Side-chain preferences of a minibinder for a Bacillus DUF3846 domain-containing protein

A surface that mixes carboxylates with aromatic rings poses a chemical problem: a binder must cover the rings without stripping water from charges that it cannot compensate. The site considered here, on a DUF3846 domain-containing protein from Bacillus, presented such a mixture across its strands and loops. Variants of a 91-residue helical minibinder were compared against it, each made by one swap in the running best. All structures and binding outcomes were predicted by computer from the modelled interface, and none was measured.

Target sequence: MKIKKINWISQEASEAEVIVTDGELEIMCFAQPLNYLKENELLEPIYCLDVSDLVKAELSEYRIEKLDDNFSYSFLGQLIDKRDEKVKVGGLLLELGYNIPGDINEGDFISFNCQRLDIY

Starting binder: SIERRWLRRAAIRKLRLIFRARNEEDPDAFDRLANIASIFLMKLGVVDAEEVRAAKERGRKALLELLKEKVYAYVEDEEERRLYEEALAEQ

Predicted structure:
Amino acid sequence: MKIKKINWISQEASEAEVIVTDGELEIMCFAQPLNYLKENELLEPIYCLDVSDLVKAELSEYRIEKLDDNFSYSFLGQLIDKRDEKVKVGGLLLELGYNIPGDINEGDFISFNCQRLDIY
Amino acid sequence: SIERRWLRRAAIRKLRLIFRARNEEDPDAFDRLANIASIFLMKLGVVDAEEVRAAKERGRKALLELLKEKVYAYVEDEEERRLYEEALAEQ
């Protein structure tokens, strides 16, 4: 994953909207503080704030849908680490911060929403 | 708030991974994870940049003890306590 574009909200506050890409998929993330420059590699997962509506999916595919003009997203991705709550969406790595239900296991595809995506 | 609860839980989870990085003798992972955990704790207002810098100057052991102490100080509910105990089990 890498930083594709930086749109500063406040340079004094180190606050920005950041487009992150895997080379095919793109998502808008929030950063405060922003510790990256354009084209820097992102080695940490993208952090999901306020995950909801998490369910096991019937489809085994990746989907990204921006839900509104703010930062909200809907995802379809693969749970790759249940303990650390990591989900793969194409080449994007997300960390949910959400307890995975007992009937969902690594390798399963899941659908969920989040209010914002943060990078650190 | 939702963001503050998220930060508390995120910091506890990073503490577990920091212990793992130390146990696996992976200093690059340790330093990366400790920096992120420090940012979470500063956003929570439980530590400042000078405390973190001073602990880093004393070494990784001192920084880890600071992070462990500050994470514990804001554990508020049963789930956070459970996550903290799980992190300590990795210690």

Round 1. L33Y enlarged a helix 2 leucine that only grazed target Glu44. The swap was predicted to be neutral and was not kept. Tyr33 made equally little contact, suggesting that the ring added nothing useful, and binder Lys14 lost its salt bridge to target Glu95.

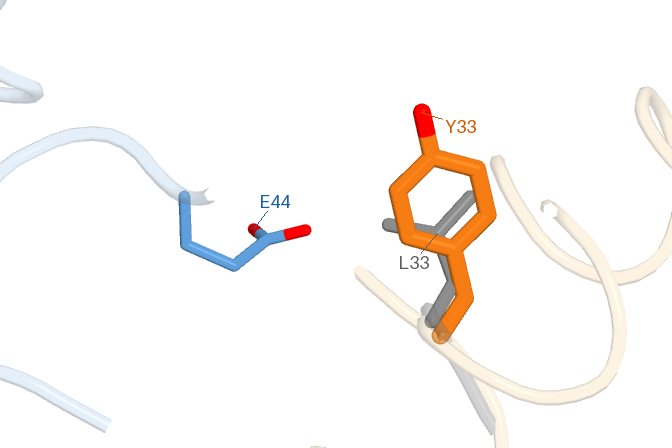
L33Y beside target Glu44, with the old side chain gray, the new one orange and target residues blue. Dashes in these pictures mark polar contacts in a single prediction; the description keeps to bonds found in a majority of the models.

Round 2. W6H replaced a helix 1 tryptophan that lay against target Tyr47, Leu49 and Tyr120 and hydrogen-bonded to the Cys48 backbone. The calculation showed no real preference, so Trp6 stayed. His6 retained only the Leu49 contact, and the contacts did not explain why this loss was tolerated.

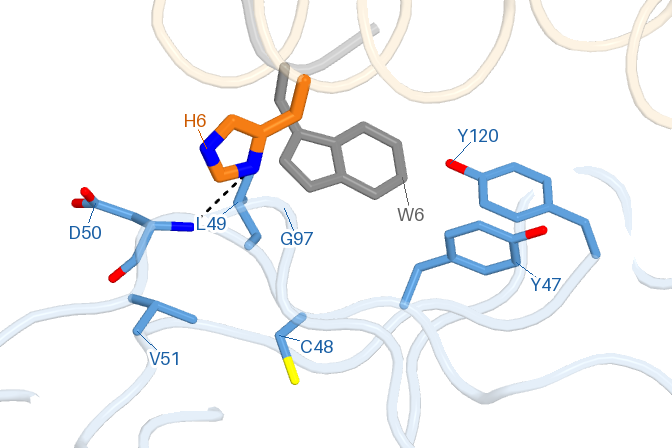
W6H with target Tyr47, Cys48, Leu49 and Tyr120.

Round 3. L17Q changed a helix 1 leucine that brushed target Asp84. It was predicted to stabilize the complex greatly and gave the new running best. Gln17 settled against Asp84, and binder Arg16 gained a hydrogen bond to the target's Arg83 backbone, although binder Lys14 lost its salt bridge to target Glu44. An amide probably suited the neighbouring carboxylate better than a hydrocarbon did.

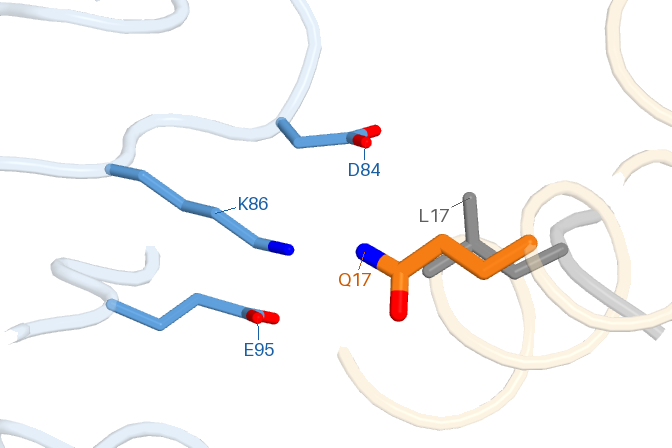
L17Q near target Asp84, Lys86 and Glu95.

Round 4. I36F put a ring in place of a helix 2 isoleucine resting on target Glu44 and Tyr120. The calculation strongly disfavored it, and it was dropped. Phe36 touched the same residues, but binder Lys43 lost a hydrogen bond to target Gln32, so the added bulk may have disturbed the fit nearby.

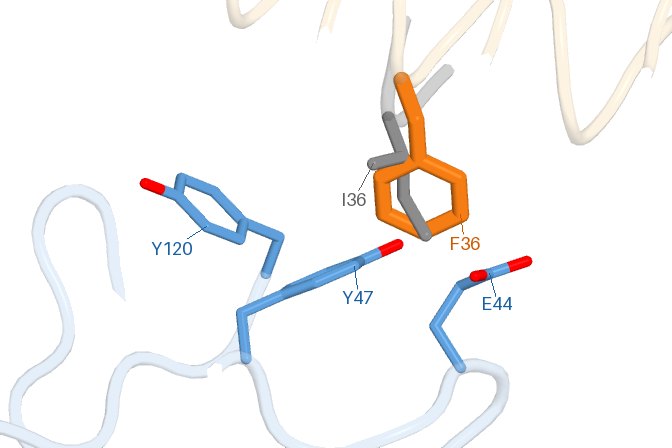
I36F with target Glu44, Tyr47 and Tyr120.

Round 5. F40Y added a hydroxyl to the helix 2 ring that contacted target Tyr47 and Tyr120. This was predicted to be highly deleterious and was set aside. The binder could no longer be placed reliably, leaving any penalty for burying the hydroxyl a conjecture.

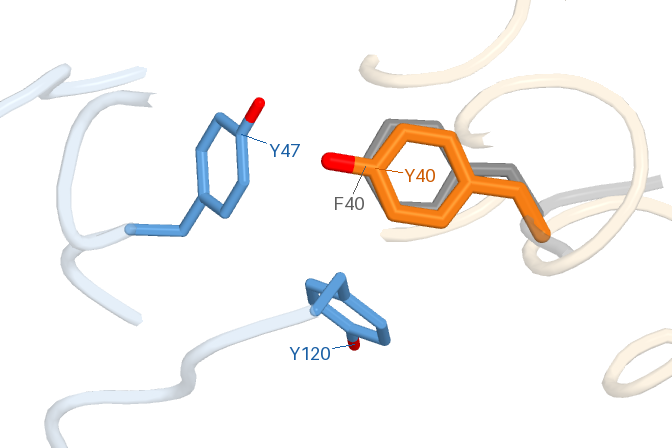
F40Y with target Tyr47 and Tyr120.

Round 6. K14Y replaced a helix 1 lysine that lay along target Tyr47, hydrogen-bonded to it and formed a salt bridge with Glu95. Severe destabilization was predicted, and Lys14 was retained. No dependable binding geometry emerged; perhaps a rigid, neutral ring could not substitute for a flexible cation.

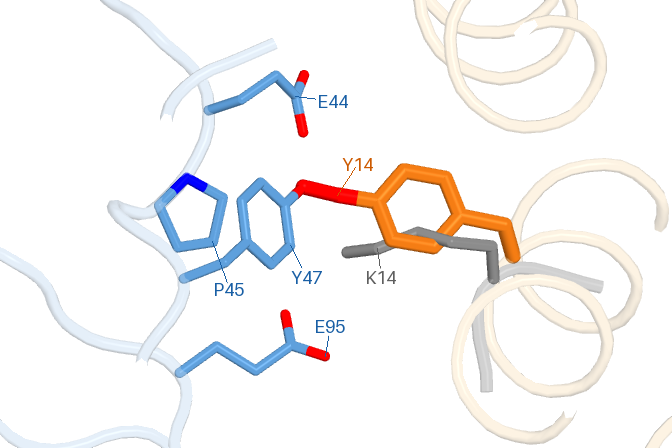
K14Y near target Glu44, Pro45, Tyr47 and Glu95.

Round 7. K14N exchanged the same lysine, the partner of target Tyr47 and Glu95, for a short amide. It too was strongly disfavored by the calculation and discarded. The binder sat differently, with Asn14 hydrogen-bonding to target Glu44. Together, the two swaps suggested a need for lysine's reach, its charge or both.

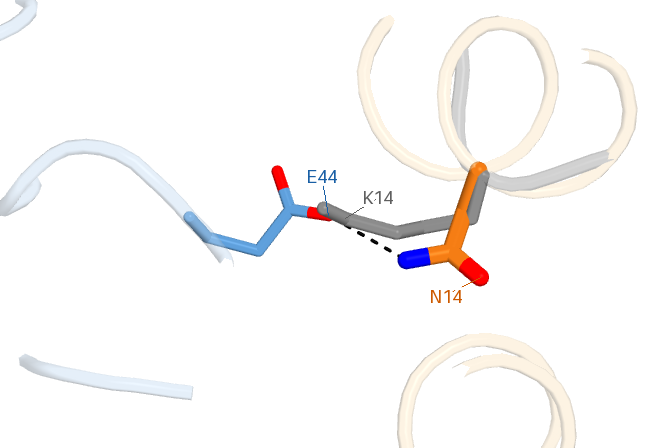
K14N near target Glu44, with the old binder superimposed on the new pose.

Round 8. K43R altered a helix 2 lysine that hydrogen-bonded to the side chain and backbone of target Gln32 and leaned on Tyr120. The swap was predicted to destabilize the complex markedly and was rejected. Arg43 kept only the backbone bond to Gln32 and traded packing against Tyr120 for a hydrogen bond. With charge conserved, side-chain shape was the likely cause.

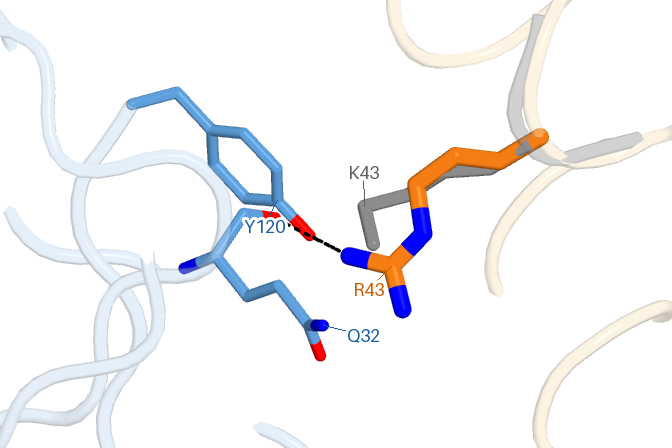
K43R with target Gln32 and Tyr120.

Round 9. R32E reversed the charge of a helix 2 arginine that contacted target Leu43 and formed a salt bridge with Glu44. The predicted effect was deleterious, so Arg32 remained. Glu32 lost those interactions and placed its carboxylate near Glu44, presumably turning attraction into repulsion.

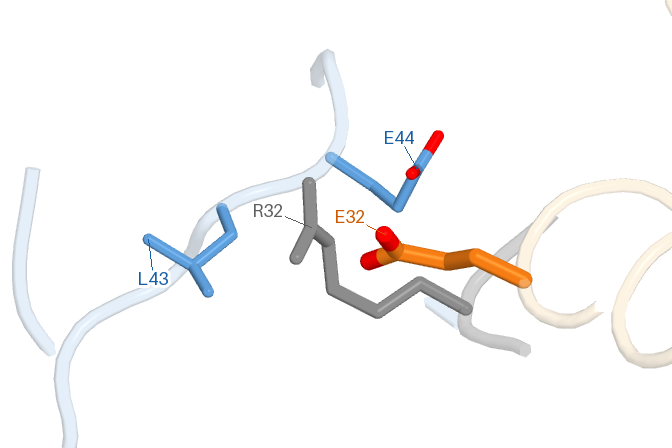
R32E beside target Leu43 and Glu44.

Round 10. F40M substituted a flexible chain for the ring that met target Tyr47 and Tyr120. The calculation strongly favored this variant, which became the running best. Met40 contacted Tyr120, and binder Ile39 gained contact with target Pro33. Taken with F40Y, this suggested a site suited to a pliable, nonpolar group. Binder Lys43 lost its packing on target Tyr120 and its bond to the Gln32 side chain, so those losses alone probably did not explain round 8.

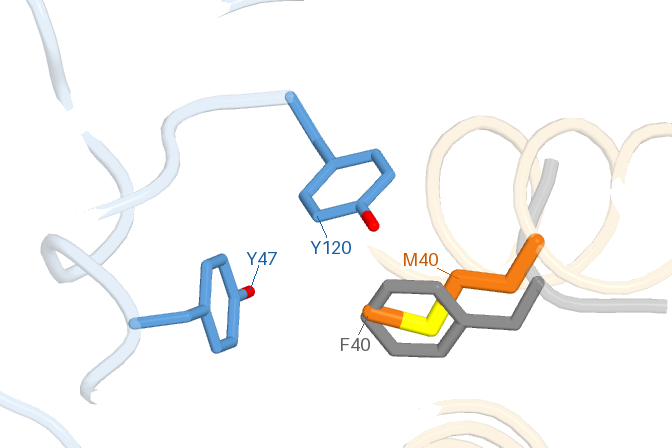
F40M with target Tyr47 and Tyr120.

Round 11. Y74A truncated a helix 4 tyrosine that had no persistent contact with the target. It was predicted to be neutral and was not adopted. Ala74 likewise stayed clear of the target, which probably accounted for the tolerance, although some contacts shifted elsewhere.

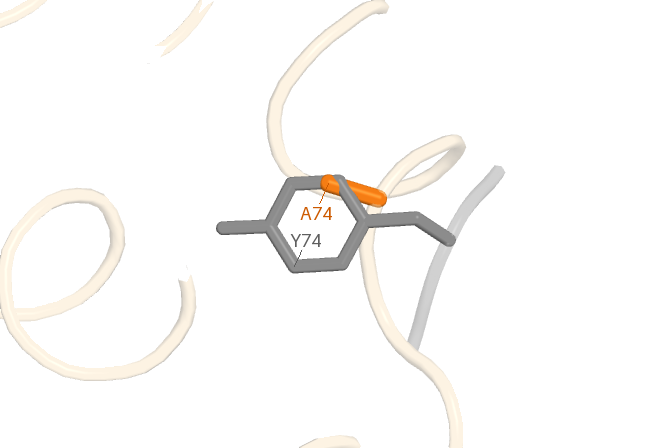
Y74A, with no target residue near enough to be drawn.

Round 12. I39A shortened a helix 2 isoleucine lying against target Pro33 and Tyr120. The complex was predicted to be destabilized, and Ile39 stayed. Ala39 only skimmed Tyr120, and new packing by binder Leu7, Leu33 and Met40 apparently failed to make up for the lost nonpolar surface.

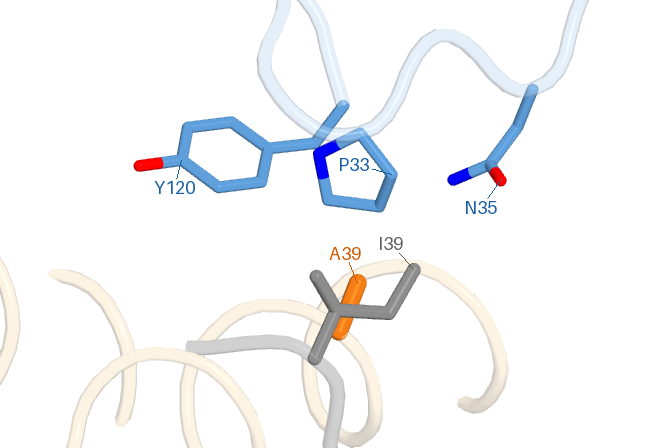
I39A near target Pro33, Asn35 and Tyr120.

Round 13. R82H replaced a helix 5 arginine that hydrogen-bonded to target Asn99. Predicted stability hardly moved, and the running best stood. His82 made no lasting target contact, implying that this bond had contributed little.

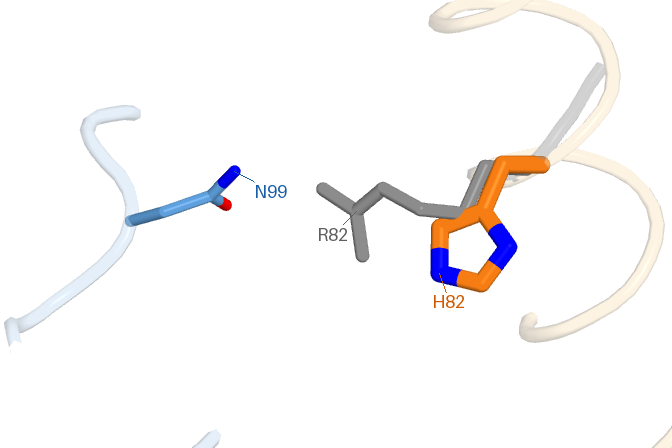
R82H near target Asn99.

Round 14. A10M lengthened a helix 1 alanine that did not consistently reach the target. The swap was predicted to be beneficial and was carried forward. Met10 extended to target Tyr47, probably filling unused space beside the ring, while binder Ile39 lost contact with target Pro33.

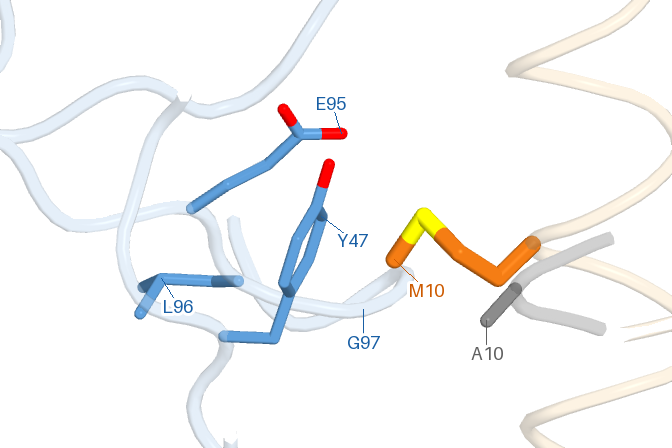
A10M with target Tyr47, Glu95, Leu96 and Gly97.

Round 15. R13I removed a helix 1 arginine that formed salt bridges with target Glu85 and Glu95, hydrogen-bonded to the Asp84 and Leu96 backbones, and lay against Asp84 and Tyr98. The calculation was essentially indifferent, and Arg13 was kept. Ile13 scarcely reached the glutamates, but binder Arg9 took up a salt bridge with target Glu85 and a hydrogen bond to the Gly97 backbone, which may have compensated.

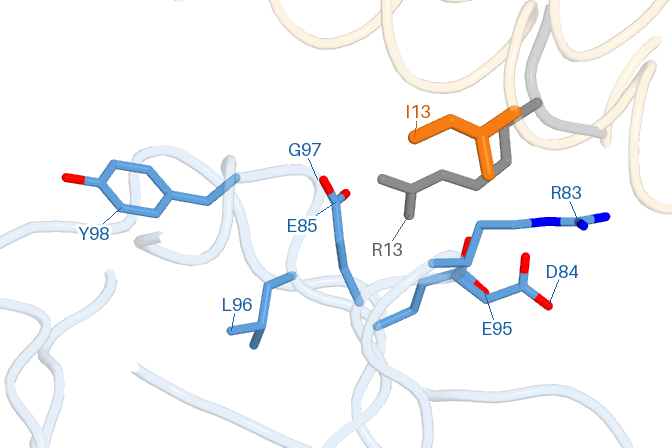
R13I with target Asp84, Glu85, Glu95, Leu96 and Tyr98.

Round 16. R9D reversed the charge of a helix 1 arginine that engaged target Tyr98 through packing and a backbone hydrogen bond. It was disfavored by the calculation and not retained. Asp9 held no stable target contact, and binder Arg16 lost its salt bridge to target Asp84. A short anion was probably ill suited to this acidic region.

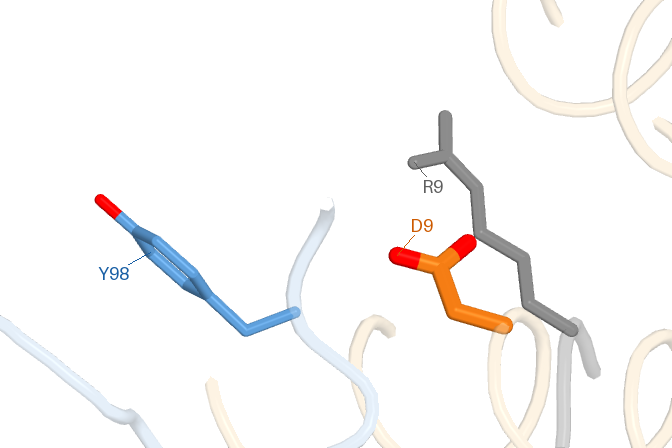
R9D beside target Tyr98.

Round 17. L7I moved the branch point of a helix 1 leucine in marginal contact with target Tyr120. The prediction was neutral, leaving Leu7 in place. Ile7 remained just as peripheral, which probably explained the result, although binder Trp6 lost contact with Tyr120.

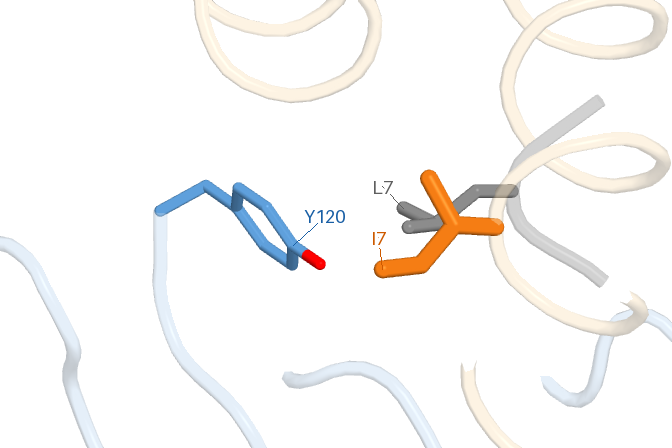
L7I beside target Tyr120.

Round 18. R16Q neutralized a helix 1 arginine that paired with target Asp84 while pressing against the like-charged Arg83. No appreciable change in stability was predicted, and the swap was not kept. Gln16 disengaged from the target, while binder Arg9 gained contacts with target Glu85 and Gly97. Lost attraction and relieved repulsion may have roughly cancelled.

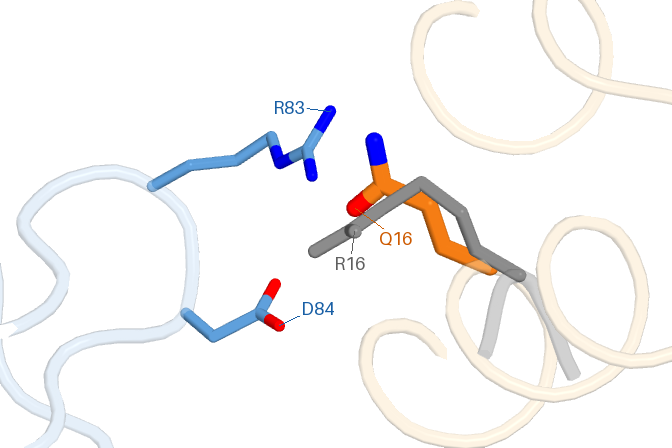
R16Q near target Arg83 and Asp84.

The best design overall combined L17Q, F40M and A10M. Its interface was modelled with confidence, and it was predicted to form a far more stable complex than the starting binder.

Final binder: SIERRWLRRMAIRKLRQIFRARNEEDPDAFDRLANIASIMLMKLGVVDAEEVRAAKERGRKALLELLKEKVYAYVEDEEERRLYEEALAEQ

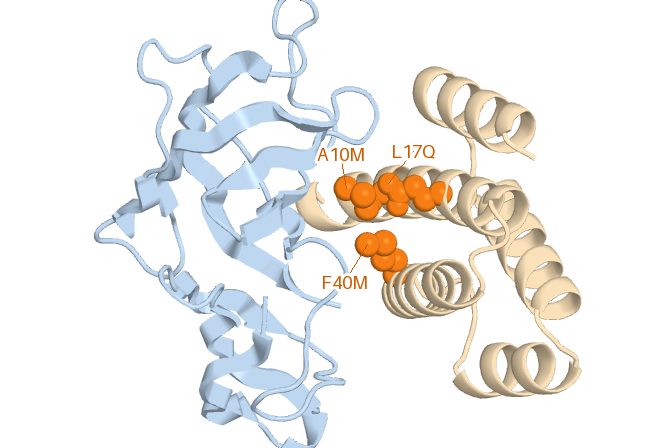
The whole final complex, with the target pale blue, the binder pale orange and side chains that differ from the start shown as orange spheres.

The predictions favored a binder whose first two helices covered target Tyr47 and Tyr120 with aliphatic side chains: flexible methionine at binder positions 10 and 40, and isoleucine at 36 and 39. Around this patch they favored polar partners, namely binder Gln17 for target Asp84 (hydrogen-bonded in the final model), Lys14 for target Tyr47 and Glu95, Arg32 for target Glu44, and Lys43 for target Gln32 and Tyr120. Extensive contact did not always signal a requirement, since binder Trp6, Arg13 and Arg16 each tolerated the one replacement tried. By these calculations, the changes to avoid in the binder were phenylalanine at 36, tyrosine at 40, truncation at 39, loss of the lysine at 14, arginine in place of lysine at 43, and acidic residues at 9 or 32, facing an already acidic target.